Designing a nanobody against cytochrome B562

The target is cytochrome B562 from Gallibacterium: MNTKSLIKTALFSSLLAFSSISFADTVVQEMQSFKENIGPVLKAENAEMMQKHLGELKAAAQRSLELVPGSLVKKGKDSAEFKDYQQGMQHFIAVIDESSALAAKGELEQAKEKAKDLLSIRNEYHKKYK

The starting nanobody, numbered sequentially along its chain, is: QVQLQESGGGLVQAGGSLRLSCAASGSISSFSLMGWYRQAPGKLRELVAAITSSGFTVYADSVKGRFTISRDNAKNTVYLQMNSLKAEDTAVYYCNALGYYYRGATEYWGQGTQVTVSS

Predicted complex (target, then binder):
Amino acid sequence: MNTKSLIKTALFSSLLAFSSISFADTVVQEMQSFKENIGPVLKAENAEMMQKHLGELKAAAQRSLELVPGSLVKKGKDSAEFKDYQQGMQHFIAVIDESSALAAKGELEQAKEKAKDLLSIRNEYHKKYK
Amino acid sequence: QVQLQESGGGLVQAGGSLRLSCAASGSISSFSLMGWYRQAPGKLRELVAAITSSGFTVYADSVKGRFTISRDNAKNTVYLQMNSLKAEDTAVYYCNALGYYYRGATEYWGQGTQVTVSS
């Protein structure tokens, strides 16, 4: 075991356990997860694959409900802007769930049509509160 | 670790009604989708109805207008009201829940409850 390996392991473990990551950094990570999973939802060839990516999106959105975007840290959780951010994430979750129900019924194209709203919502709120 | 328990099945005359219940061992508000599937002997399991946490519903075409799905978050229970029952509704009915956990979706299934519609 060499010194460079120990340093990389310690830094990696520290980053994985890094509880002091700012809310702004974590919101950026969740927005990237949205970007990475919306396309696959729209391109899914079956309901099983669509449900997998919808699940990733919902998990990210649920975590985002408890986070304050960096642009809003000084305004805080009582601000109108933060409430608008939360409404956007709740709208995003509702669209995920409706798409999931349509996919479960076997109406894959209707599920994709509904899921197109995810991109619009994500892009709107990314611009507003990145 | 989520357990789903169906009840309310049984024997009923054609034209009659039954109400199925599915009680969950945990909060149903955490599930993206809950619903009912059915399987008749020699057939594939098919969706009957599903409901989201926000109350959006889907139904199989064969049951629209006759069946109604609902949820009661306080009781952690999903219901299927089945009216105007027909012989072709005879099947084992399974409760299903779709939860989104680490890295995707997980499905949970009940043990099933028999519904038999006699003429």

All structures and binding effects here are computed predictions, not laboratory measurements.

What happens when the binder's Tyr100, in CDR3, becomes Leu? The candidate ranks far higher and becomes the incumbent, the design to beat. Tyrosine hydrogen-bonds to the target's Gln51 and Ser100 and rests against its Leu54, Gly55 and Lys58. Leucine gives up both bonds and lies against Gln51, Leu54 and Lys58. A compact nonpolar side chain seems to suit this helical surface better than a ring with a polar tip.

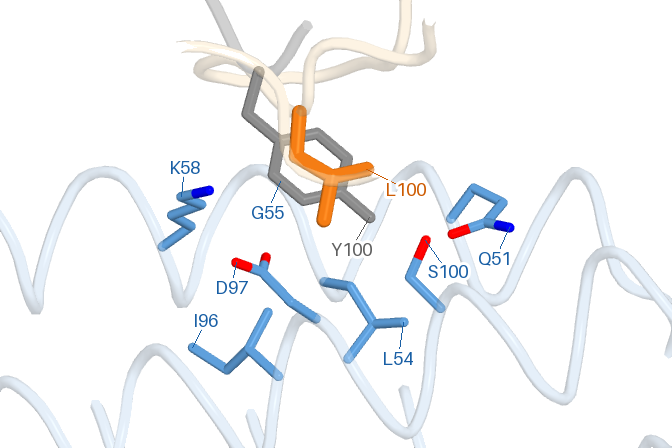
Tyr100 to Leu near the target's Gln51, Leu54 and Lys58, with the old side chain gray, the new one orange and target residues blue. Here and below, any dashes link polar atoms that lie close in one sampled model; the discussion ignores those that don't recur across predictions.

How about Leu33 to Ser, in the binder's CDR1? This scores far below the incumbent. Leucine covers the target's Ala101, while with serine the model cannot place the binder reliably. A small polar group probably leaves that nonpolar spot poorly covered.

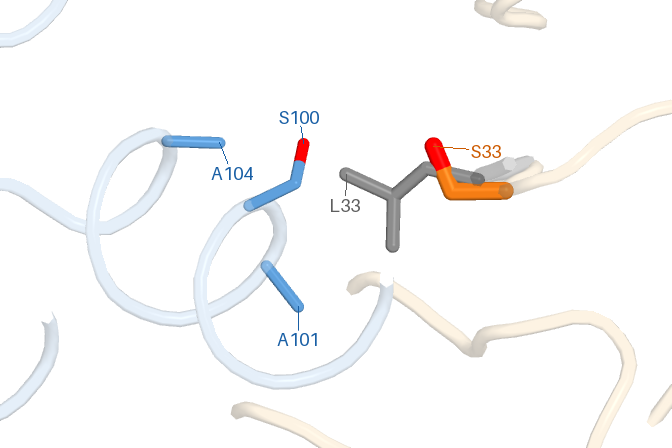
Leu33 to Ser, overlaid on the incumbent's pose, with the target's Ser100, Ala101 and Ala104.

What does Phe56 to Asp do in the binder's CDR2? By the model, the candidate is much less likely to bind. The ring lies across the target's Glu98, Ala101 and Leu102, and no dependable complex emerges without it. Aspartate removes a broad nonpolar face and may also be repelled by Glu98.

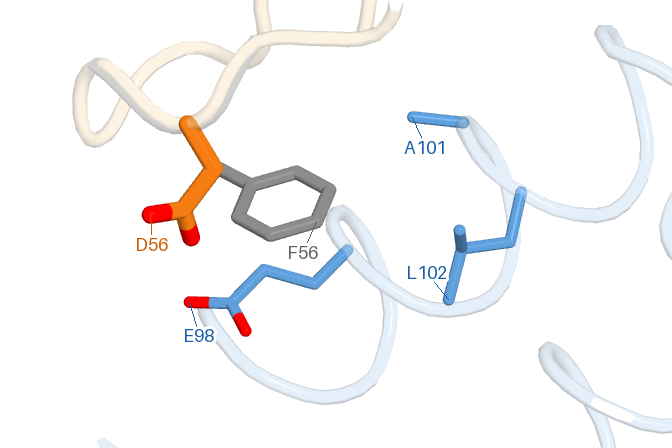
Phe56 to Asp, overlaid on the incumbent's pose, beside the target's Glu98, Ala101 and Leu102.

Suppose the binder's CDR3 takes Leu98 to Gly, Leu100 to Tyr and Tyr101 to Arg together? The trio ranks far lower. Positions 98 and 101 lose their faint contacts, and the restored tyrosine rests only on the target's Gly55. The binder's Ser53 gains a hydrogen bond to the target's Asp97 as its Ser32 loses one, and its Ala105 leaves the target's Gln51. Undoing the first mutation plausibly contributes, but the blame cannot be divided.

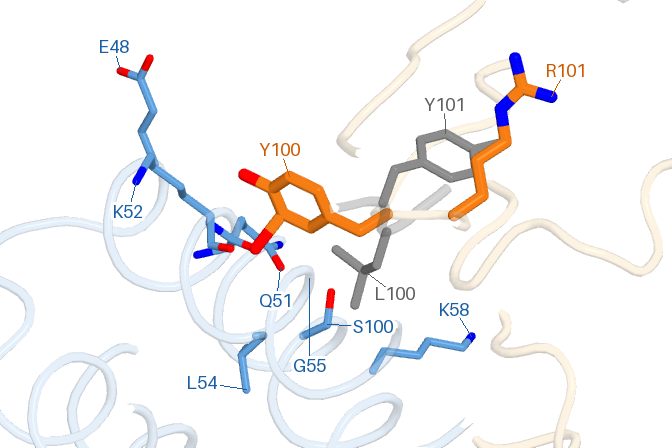
Leu100 to Tyr and Tyr101 to Arg, with target residues including Gln51, Gly55 and Lys58.

And if the binder receives Tyr59 to Thr in CDR2, with Leu98 to Ile and Tyr101 to Ser in CDR3? The set is predicted to be about neutral, so the incumbent stays. Position 59 keeps its hydrogen bond to the target's Lys105, which uses the binder's backbone and so needs no particular side chain. Isoleucine still grazes the target's Gln51, and serine brushes its Gly55, Glu56 and Ala59. Little changes at the interface, which fits the result.

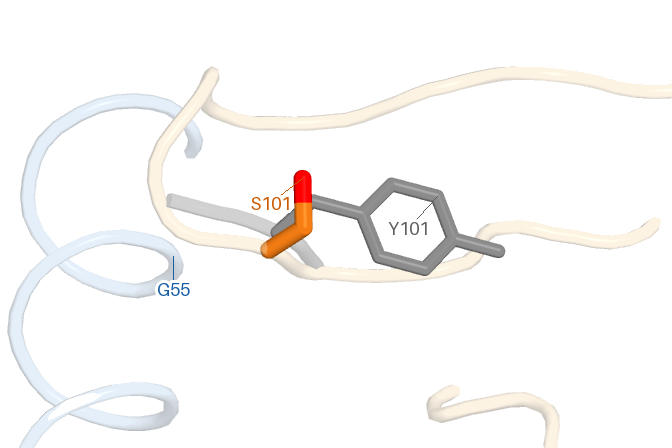
Tyr101 to Ser beside the target's Gly55.

What follows from Val58 to Leu, in the binder's CDR2? The candidate comes out far behind in the prediction. Valine sits against the target's Ala101, Leu102 and Lys105, whereas leucine leaves the docking uncertain. Both are nonpolar, so shape is the likely issue: the longer side chain may not fit.

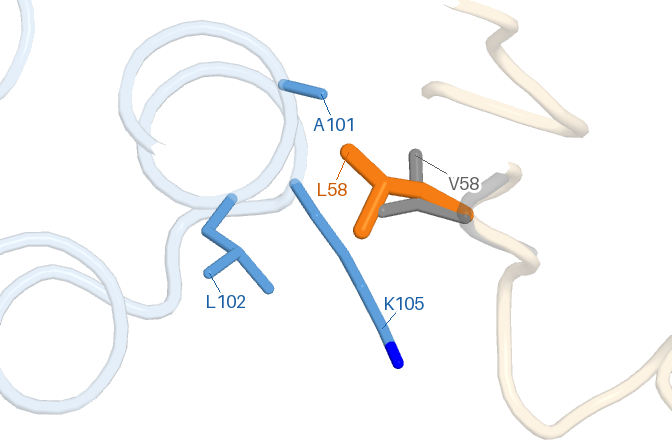
Val58 to Leu, overlaid on the incumbent's pose, with the target's Ala101, Leu102 and Lys105.

Where does the binder stand with Val58 to Tyr, plus Gly99 to Arg and Tyr101 to Leu in CDR3? It scores far below the incumbent, with no trustworthy placement. Of the original residues, only Val58 makes firm contact; Gly99 has no lasting partner and Tyr101 just skims the target. Crowding at 58 would agree with the previous candidate, though either other mutation could matter too.

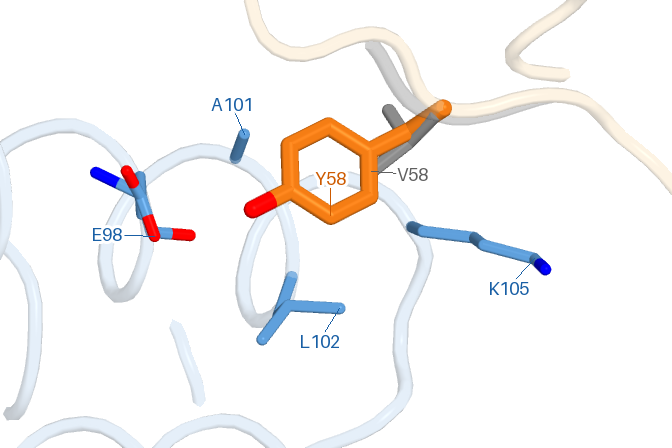
Val58 to Tyr, overlaid on the incumbent's pose, near the target's Glu98, Ala101, Leu102 and Lys105.

What about the binder's Tyr101 to Arg alone? It is predicted to be strongly deleterious, and the model settles on no convincing complex. Tyrosine only brushes the target's Gly55 and Glu56, and serine was tolerated here alongside other mutations. The contacts do not explain this result.

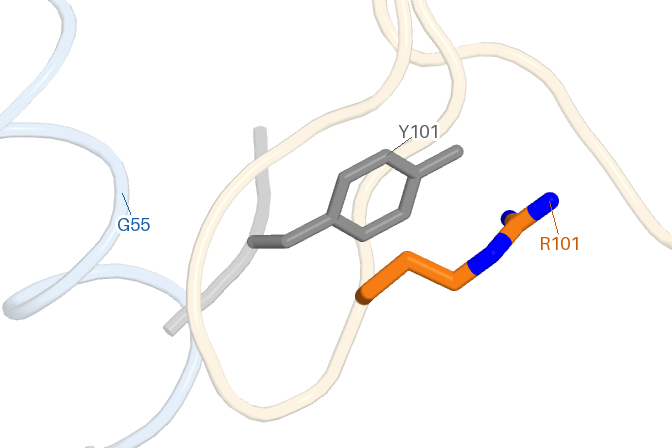
Tyr101 to Arg, overlaid on the incumbent's pose, beside the target's Gly55.

How does the binder respond to Phe56 to Tyr? The candidate ranks far lower and cannot be docked with confidence. The only addition is a hydroxyl on the ring that covers the target's Glu98, Ala101 and Leu102. Perhaps it lacks room, or is buried without a partner. As with aspartate, added polarity appears unwelcome.

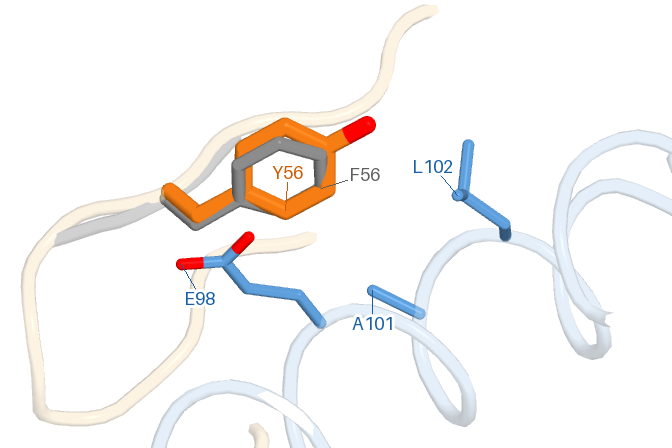
Phe56 to Tyr, overlaid on the incumbent's pose, with the target's Glu98, Ala101 and Leu102.

Now combine the binder's Leu33 to Val, Phe56 to Tyr and Tyr101 to Gly: what results? Binding is much less likely, by the model, and the pose is unresolved. Valine shortens the side chain over the target's Ala101, and glycine removes a ring that hardly meets the target. Tyr56 alone already produces such a drop, so we learn little about either.

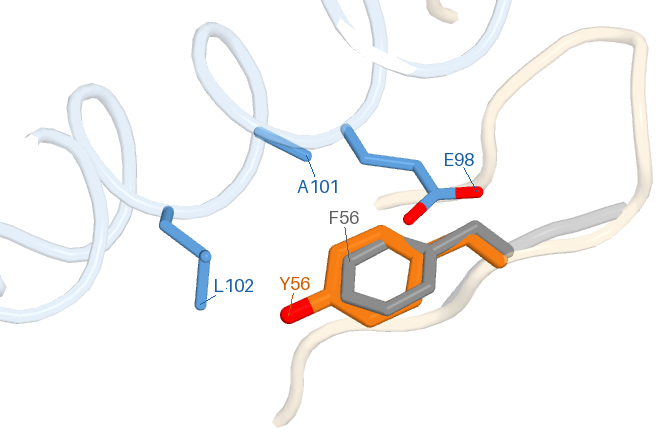
Phe56 to Tyr from this candidate, overlaid on the incumbent's pose, near the target's Glu98, Ala101 and Leu102.

What is the effect of Leu98 to Phe, in the binder's CDR3? It lands far behind in the prediction. Leucine grazes the target's Gln51 and Ser100; phenylalanine presses on Gln51, but the binder's Ala105 loses its own contact with that residue. Since isoleucine was tolerated in combination, the ring's bulk may be disturbing the loop. A closer contact in one place need not improve the whole.

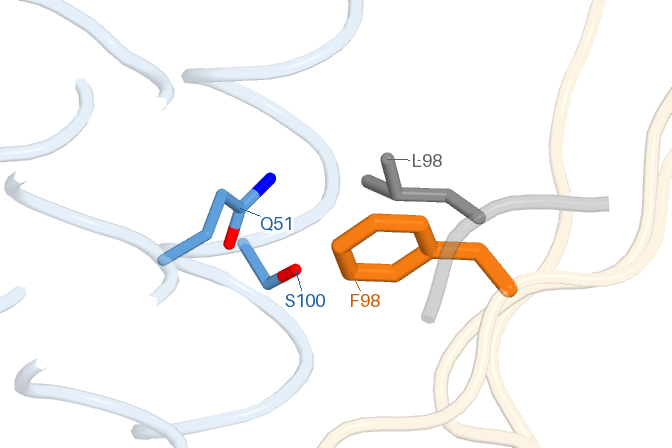
Leu98 to Phe beside the target's Gln51 and Ser100.

Next, how does the binder's Phe56 to Ile fare? It scores far below the incumbent, without a reliable pose. Isoleucine is nonpolar, but its branched shape probably cannot span the target's Glu98, Ala101 and Leu102 as a flat ring does. Together, the three replacements suggest that this spot needs both phenylalanine's shape and its nonpolar character.

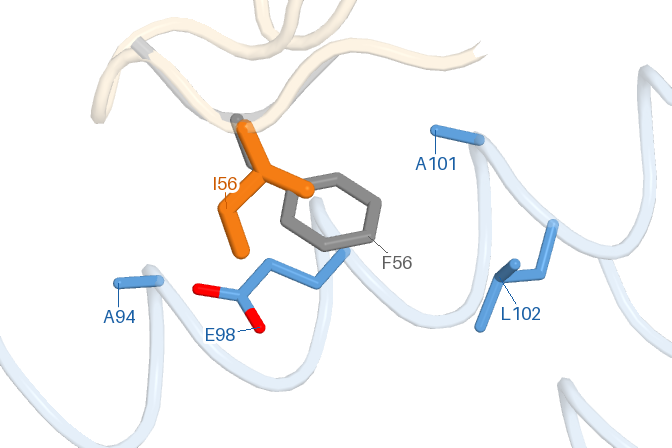
Phe56 to Ile, overlaid on the incumbent's pose, with the target's Ala94, Glu98, Ala101 and Leu102.

What comes of Gly104 to Val, in the binder's CDR3? The mutation is predicted to be highly deleterious, leaving the binder's placement in doubt. Glycine passes lightly over the target's Gln51, Lys52 and Gly55. There may be no space for a side chain, or the loop may need a backbone bend that glycine makes easily.

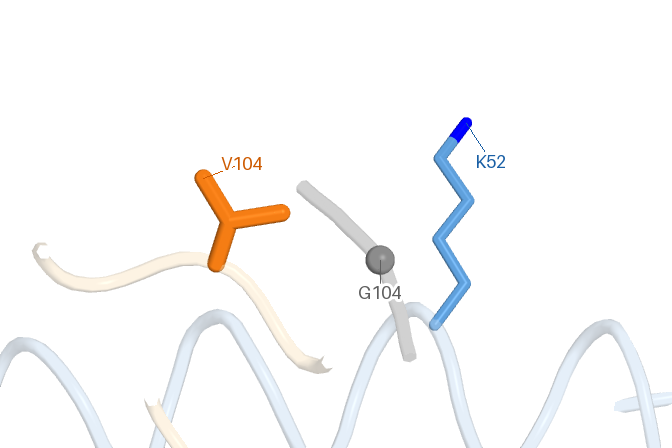
Gly104 to Val, overlaid on the incumbent's pose, beside the target's Lys52.

What if the binder carries Leu33 to Arg, Phe56 to Tyr and Val58 to Tyr? The candidate ranks far lower and yields no credible complex. All three original side chains meet the target's Ala101, and each replacement is larger and more polar. That probably spoils a close nonpolar fit, although Tyr56 could account for the loss by itself.

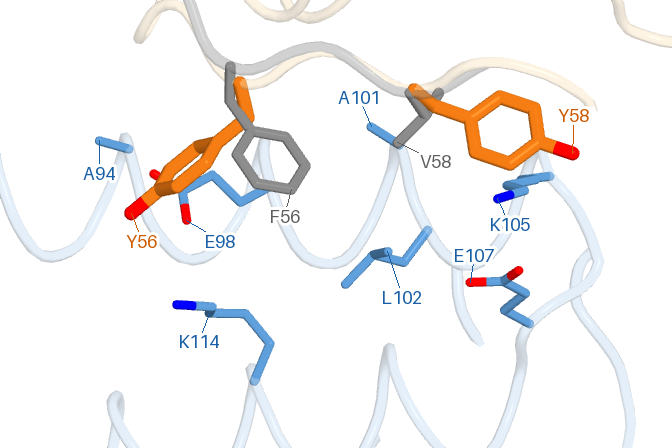
Phe56 to Tyr and Val58 to Tyr, overlaid on the incumbent's pose, with target residues including Glu98, Ala101, Leu102 and Lys105.

How do the binder's Leu33 to Phe, Ser53 to Ala in CDR2 and Arg103 to Ser in CDR3 do together? They come out ahead in the prediction, and all three pass into the new incumbent. Where leucine reached only the target's Ala101, phenylalanine covers Ser100, Ala101 and Ala104. Position 53 still grazes the target's Asp97, while 103 loses faint contacts with its Lys52 and Glu56. Meanwhile the binder's Phe56 slips off the target's Ala101, its Val58 leaves the target's Lys105, and its Lys64 approaches that like-charged lysine. Wider nonpolar coverage at 33 is a plausible source of the gain, but no candidate isolates it.

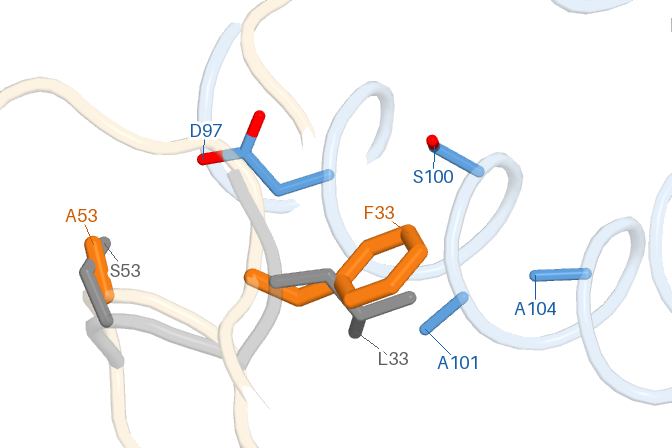
Leu33 to Phe and Ser53 to Ala, with the target's Asp97, Ser100, Ala101 and Ala104.

And what of the binder's Leu100 to Phe? It scores below the new incumbent and is dropped. In that design leucine touches the target's Gln51, Leu54, Gly55 and Lys58; phenylalanine keeps three of these but loses Gln51. With both rings ranking below leucine, this site seems to prefer its smaller, branched shape.

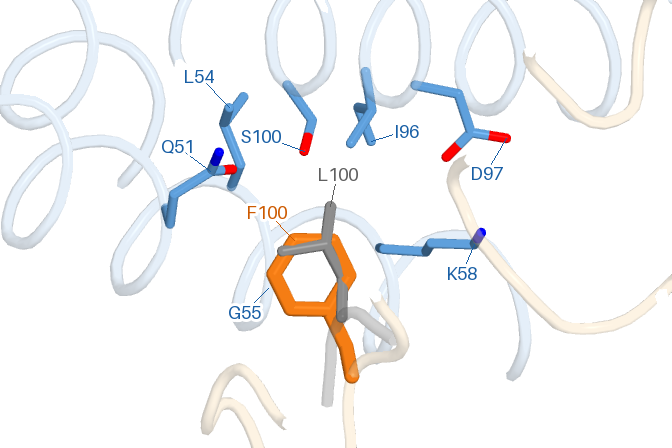
Leu100 to Phe among the target's Gln51, Leu54, Gly55 and Lys58.

The best design therefore carries Leu33 to Phe, Ser53 to Ala, Tyr100 to Leu and Arg103 to Ser. It ranks far above the start, with a confidently predicted interface, and its sequence is: QVQLQESGGGLVQAGGSLRLSCAASGSISSFSFMGWYRQAPGKLRELVAAITASGFTVYADSVKGRFTISRDNAKNTVYLQMNSLKAEDTAVYYCNALGLYYSGATEYWGQGTQVTVSS

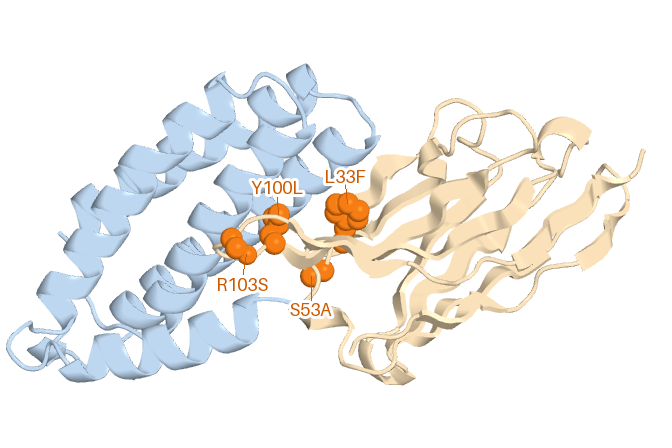
The whole final complex, with the target pale blue, the binder pale orange and side chains that differ from the start as orange spheres.

So what does this target want? The predictions favor closely fitted nonpolar side chains on two helical patches. Against the target's Gln51, Leu54, Gly55 and Lys58, they favor leucine at binder position 100, with a medium aliphatic residue at 98 and glycine at 104. Around the target's Ala101, Leu102 and Ala104, they favor phenylalanine at 56, valine at 58 and a sizeable nonpolar residue at 33, phenylalanine in the best design.

Polar contacts complete the modelled interface, though their individual worth is untested. The binder's Ser32 hydrogen-bonds to the target's Lys58 and Asp97, while the target's Lys105 meets the backbone of binder position 59 and forms a salt bridge with the framework's Asp61. In the binder, the predictions argue against serine at 33, aspartate, tyrosine or isoleucine at 56, extra bulk at 58, 98 or 104, rings at 100, and arginine at 101.